An arginine, long and positively charged, stands out on a loop beside the alanine-rich helices of this site. The target is the UPF0235 protein KDC27_10895 from an Acidobacteriota bacterium, and the binder is a nanobody.

Target sequence: MGRITLRVQPGAAKRRVAGKVGEEWKIAVTAPPVDGKANQASIELVAAVCGTAKSSVTLIAGATARRKVFEVEGKTPEELEASFRAAGTSLR

Starting nanobody: QVQLVETGGGLVQPGGSLRLSCTASGFTFSNYLSTWYRQAPGKQRELVAVILPALDLINYTDSVRGRFTISRDNTKNMVYLQMNSLKPEDTAVYYCNVGGFSSWGQGTQVTVSS

Structure prediction before any mutation:
């Protein structure tokens, strides 16, 4: 079971993997930062990037912070990093 | 465990075209991230193209943008790479990957030579 720490930007115009801040991936979600909506949108984005069910993704830390830790069932830390690296490929 | 099989490589002249196919088997989710990588002799494996429809994501490395097209057929669990206007520097073994899996197929050789 792999873990990944993400910097989450709520209220963005579109969902995306926005690159790295230091060693951590930044993601953007369209949901506002209220009533757990940004948390759920982040879970959905992580599931999409990693090719897994939403139920396999658990927010384990940072529910009220921009820096959140997710645990992904059935994925190694290396597989998580590879998924986010591919999804975060910059456009020119 | 995901098993990946790449096909469609070959020898082609500069300016030619090839279409690569990737089959993934095992447990499958409909919206998984799919990628093509390539590795030339003596070089590191590099990302070529990525597709993830759930995020409206299709992207390419700069050296192939406008020449290569990635696509996916979810009903057949297949990913394609259409390669047009091929150049000698595109010569490499091409690999597909799904969901960031650490397992790799054997790849398919693409050779562009006059």

Residues are numbered sequentially along each chain, not by an antibody scheme. Every structure here, and every gain, loss or tie, is a computed estimate rather than a measurement. Each mutant is built on and compared with the incumbent, the best design so far.

A54V, G99D and G100Y together give a far poorer predicted binder. In the starting nanobody, these positions hydrogen-bond through their backbones: A54 to target R15, G99 to target K75 and S83, and G100 to S83. Larger side chains may obstruct such close approaches, but the mutant cannot be placed reliably, so the cause is uncertain.

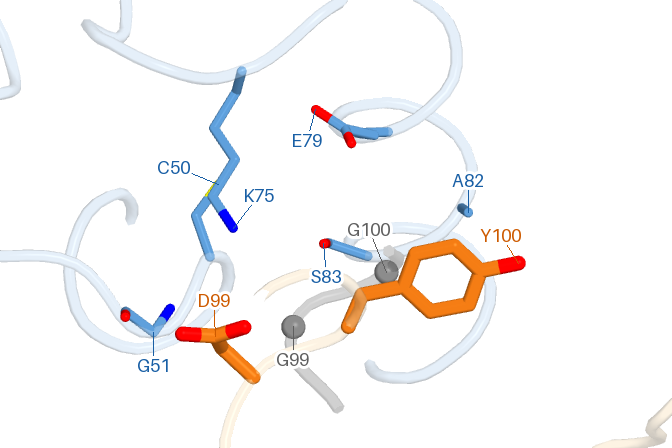
G100Y and G99D near target K75, E79 and S83, with old side chains gray, new ones orange and target residues blue. These views use one predicted model apiece and draw its polar contacts as dashes; the discussion ignores those that don't recur across predictions.

With F29S and L52N, the nanobody is about as good a predicted binder as before. In CDR1, S29 bonds to the backbone of target G51, where phenylalanine had no steady contact. In CDR2, N52 exchanges leucine's packing against target A48 and V49 for a hydrogen bond to the A48 backbone. Polar gains may offset lost packing, and the incumbent stays.

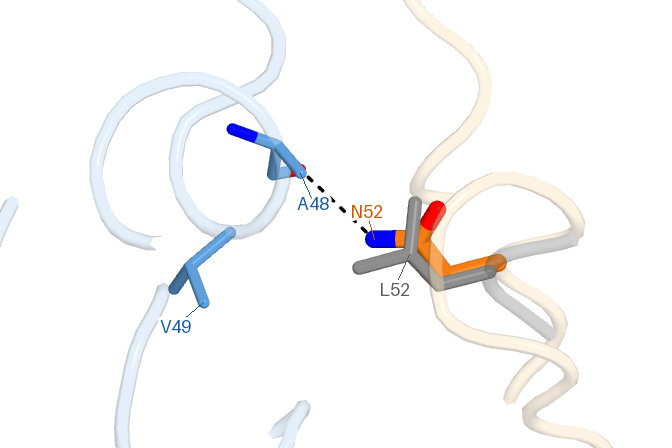
L52N beside target A48 and V49.

The mutant carrying V50F, L55I and G100L is a much poorer predicted binder, with no dependable placement. The incumbent's V50 rests on target A86, and its L55 on target R15 and L45. The replacements are all hydrophobic, so shape may be the difficulty, particularly where positions 50 and 100 grow.

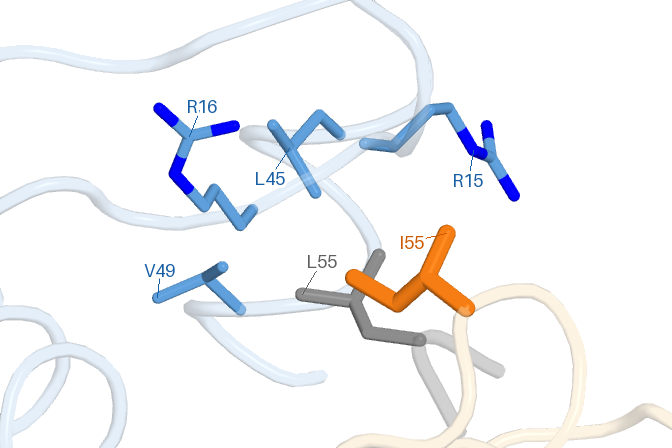
L55I near target R15, R16 and L45.

Pairing L33F with G100K also makes a far poorer predicted binder. The nanobody's L33 lies against target A86 and A87, where a rigid ring may fit badly, while K100 could bring a positive charge near target K75. Neither idea can be checked without a credible complex.

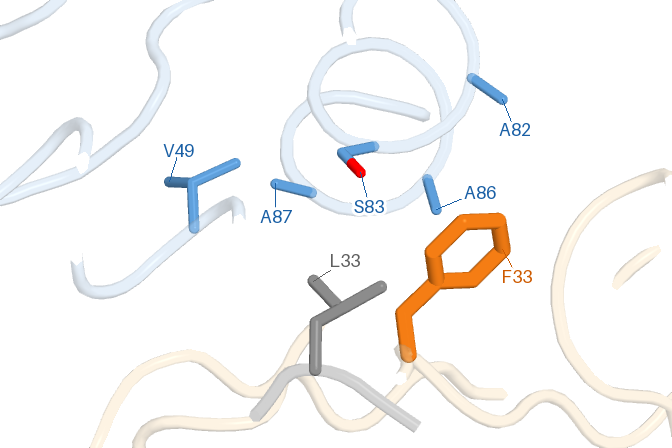
L33F near target S83, A86 and A87.

F29L, L55G and G99K yield a much poorer predicted binder whose position is unresolved. Glycine removes the side chain that covered target R15 and L45, and lysine at 99 might repel target K75, its former hydrogen-bond partner.

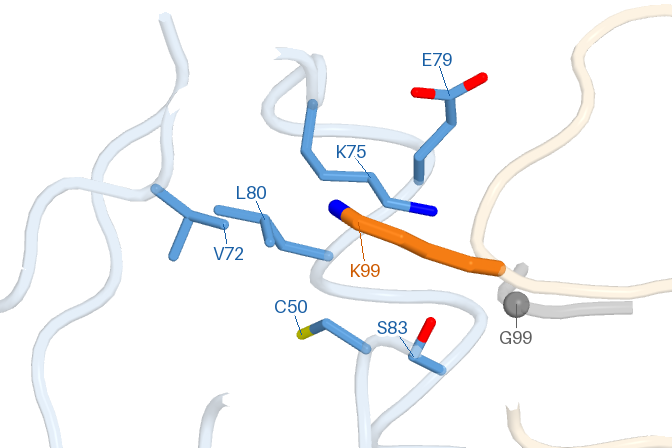
G99K near target K75, E79 and S83.

S30T with G100Y produces a better predicted binder, which becomes the incumbent. Position 30 makes no steady contact either way. In CDR3, Y100 gives up glycine's backbone bond to target S83 and lies against target K75, whose long carbon chain suits an aromatic ring. The nanobody's G99 also loses its S83 bond, but its F101 now meets target A82 and S83. The added packing plausibly explains the gain, and tyrosine at 100 evidently need not be harmful.

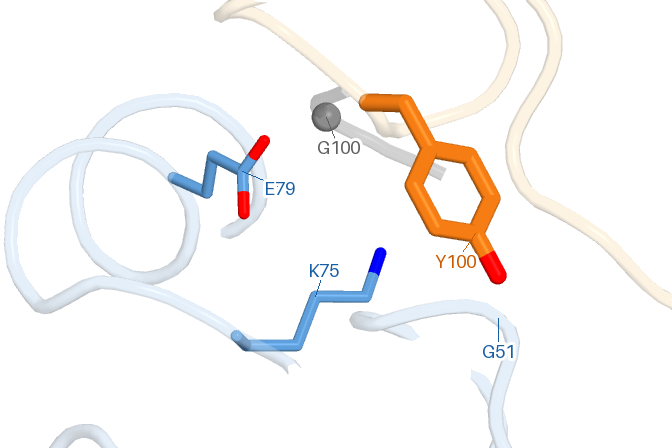
G100Y near target G51, K75 and E79.

Combining V50I, L52A and L57P leaves a far poorer predicted binder, without a trustworthy pose. Alanine shortens the side chain that reached target A48 and V49, while proline replaces a leucine resting on target A87 and may distort CDR2.

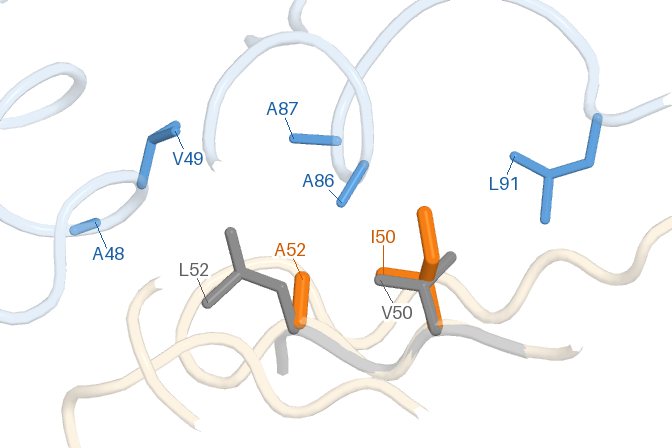
L52A and V50I near target A48, V49, A86 and L91.

A much poorer predicted binder also results from V50M and L52N, and its placement is uncertain. The incumbent's V50 only grazes target A86 and L91. Since N52 was tolerated earlier, suspicion falls on the longer methionine, although N52 now lacks the accompanying S29 and sits in a different background.

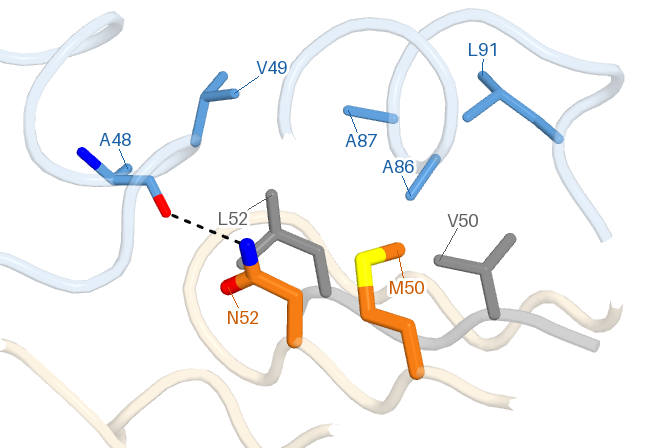
L52N and V50M near target A48, V49, A86 and L91.

L33Q, L57F and G99D make the nanobody a far poorer predicted binder. Glutamine puts a polar group where leucine met target S83 and A87, and phenylalanine adds bulk beside A87. Aspartate might be expected to attract target K75, but no convincing complex emerges to show it.

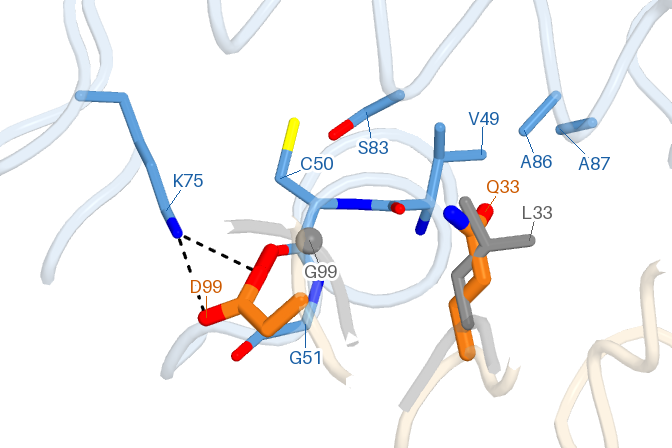
L33Q and G99D near target K75, S83 and A87.

The mutant with Y32T, L52F and F101H is neither a better nor a poorer predicted binder. F52 extends leucine's contacts to target L45 and A87, and H101 trades packing on target E79, A82 and S83 for a hydrogen bond to target K75. However, T32 only brushes target G51, where tyrosine packed, and the nanobody's G99 and Y100 lose hold of K75. The exchanges appear to cancel, and none is kept.

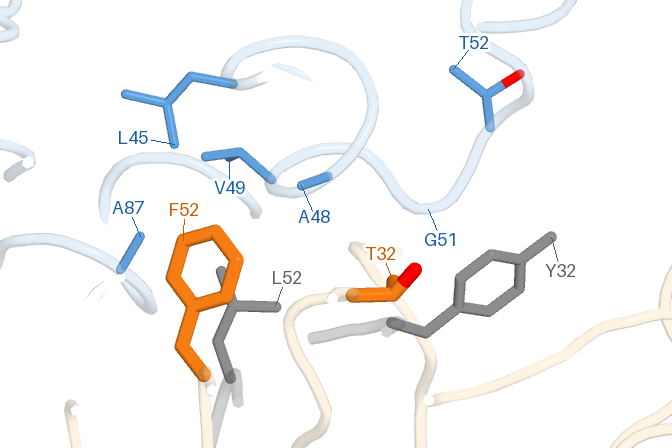
L52F and Y32T near target L45, A48, V49 and G51.

L52N plus Y100G gives a far poorer predicted binder that cannot be positioned with confidence. The pair removes both the leucine against target A48 and V49 and the ring against target K75. Losing the two together may be too costly.

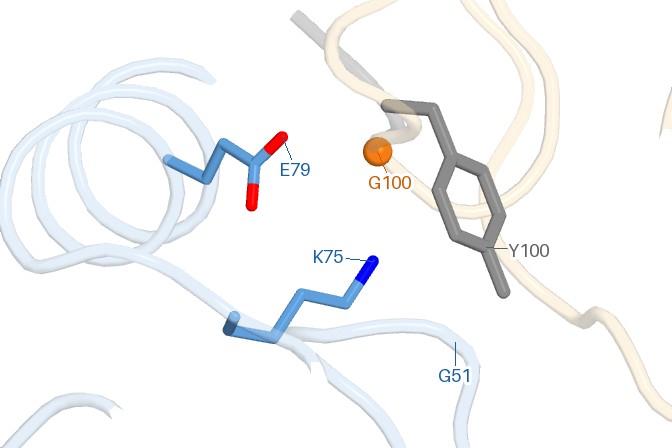
Y100G near target G51, K75 and E79.

With L33M, V50L and N59V, the design is again a much poorer predicted binder, with no reliable pose. The incumbent's L33 packs against target S83 and A87, while its V50 and N59 lightly touch target L91. Keeping or adding hydrophobic character is apparently not enough here.

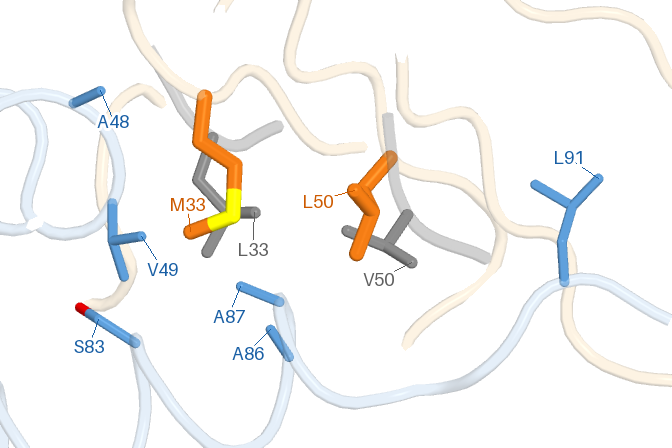
L33M and V50L near target S83, A86, A87 and L91.

L33P and Y100I likewise make a far poorer predicted binder. Proline shortens the reach toward target S83 and A87 and has no backbone NH to donate, while isoleucine replaces the flat ring on target K75. The uncertain structure leaves their shares unknown.

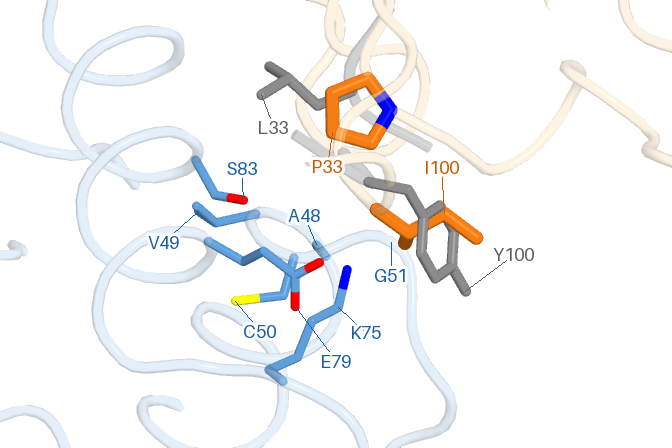
Y100I and L33P near target A48, K75 and S83.

P53S, Y100G and F101S together give a better predicted binder and are carried forward. Position 53 has no steady contact before or after. G100 and S101 only skim the target around E79, and the nanobody's G99 loses its bond to target K75. Meanwhile its L33 gains a backbone-to-backbone hydrogen bond with target A48 and packs against target V49. A slimmer CDR3 or a more flexible CDR2 may let it settle closer. Y100G thus appears in both a loss and a gain, so its context matters.

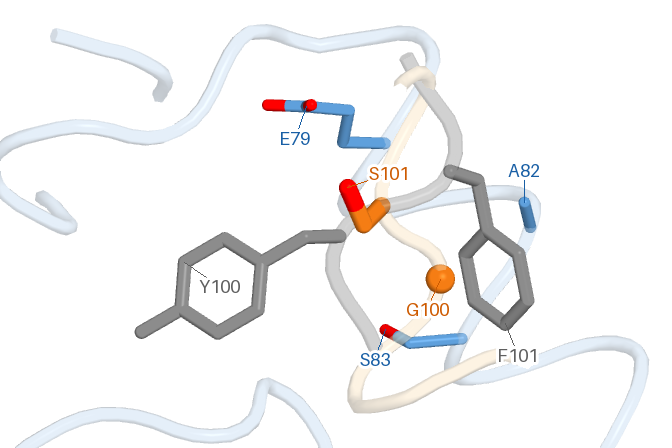
Y100G and F101S near target E79, A82 and S83.

Adding L55V, L57K and N59D makes a better predicted binder, the new incumbent. V55 retains leucine's contacts with target R15, R16 and L45. K57 still packs against target A87 and adds hydrogen bonds to the backbone of A87 and T89. At 59, the hydrogen bond moves from the backbone of target T89 to that of L91. Lysine suits carbonyls exposed at the end of a helix and may drive the gain, though it is not tested alone.

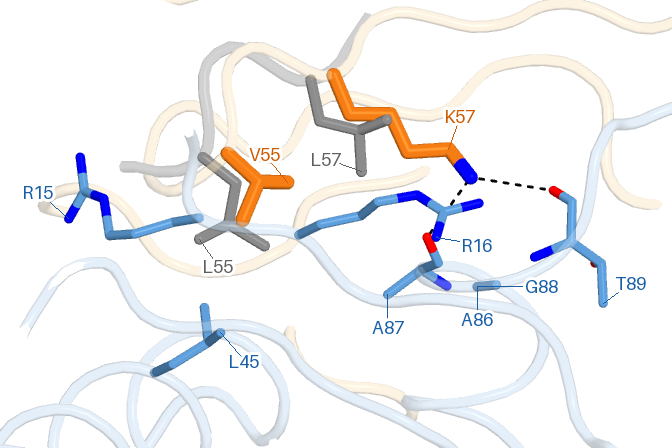
L55V and L57K near target R15, L45, A87 and T89.

The combination of L33P, A54T and S101A is a far poorer predicted binder, with no credible placement. Proline would disrupt the backbone geometry that lets L33 bond to target A48, and threonine may crowd the bond to target R15. S101 had only slight contact to lose.

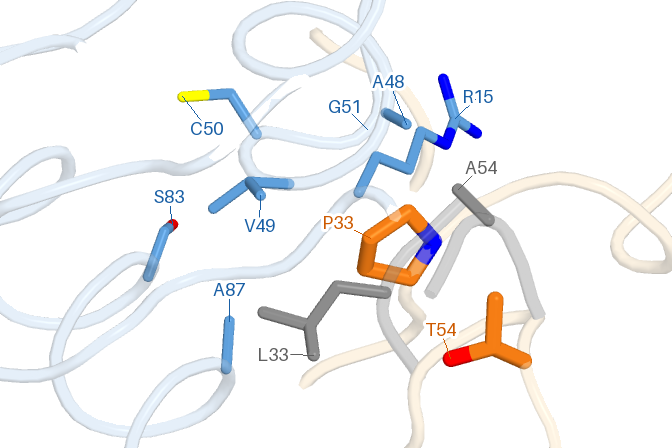
L33P and A54T near target R15, A48 and V49.

The best design overall is therefore the mutant completed by L55V, L57K and N59D, a far better predicted binder than the start, with a confidently modelled interface. It also carries S30T, P53S and F101S, while position 100 has returned to glycine.

Final nanobody: QVQLVETGGGLVQPGGSLRLSCTASGFTFTNYLSTWYRQAPGKQRELVAVILSAVDKIDYTDSVRGRFTISRDNTKNMVYLQMNSLKPEDTAVYYCNVGGSSSWGQGTQVTVSS

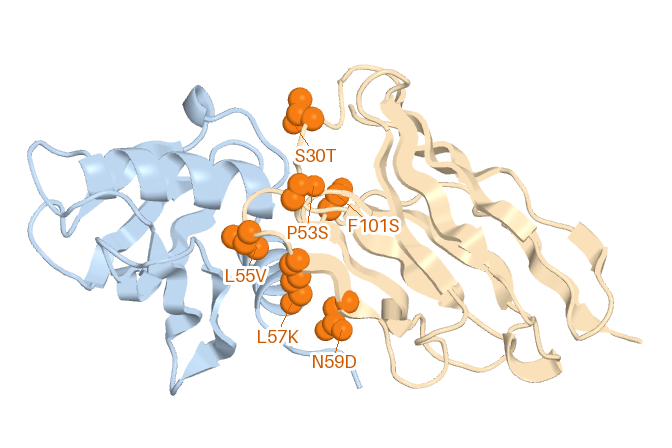
The final complex, with the target pale blue, the nanobody pale orange and side chains that differ from the start as orange spheres.

Against this target, the predictions favor moderately sized hydrophobic side chains on the helices and hydrogen bonds to exposed backbone. The nanobody's L33 is central, bonding to target A48 and packing against V49, S83 and A87. Its Y32 covers target G51 and T52, its L52 meets target A48, and its L47 and V50 meet target L91. Around target R15, the favored pair is a small A54 and an aliphatic residue at 55. Along target A87 to L91, it is the hydrogen-bonding K57 and D59. In CDR3, small residues at 100 and 101 are favored alongside S53, with the nanobody's S102 bonding to target E79.

The predictions argue against replacing the nanobody's L33, enlarging its V50 or A54, or putting a charge at 99. Every such mutant is a far poorer predicted binder, although each carries other changes, so these cautions remain inferences.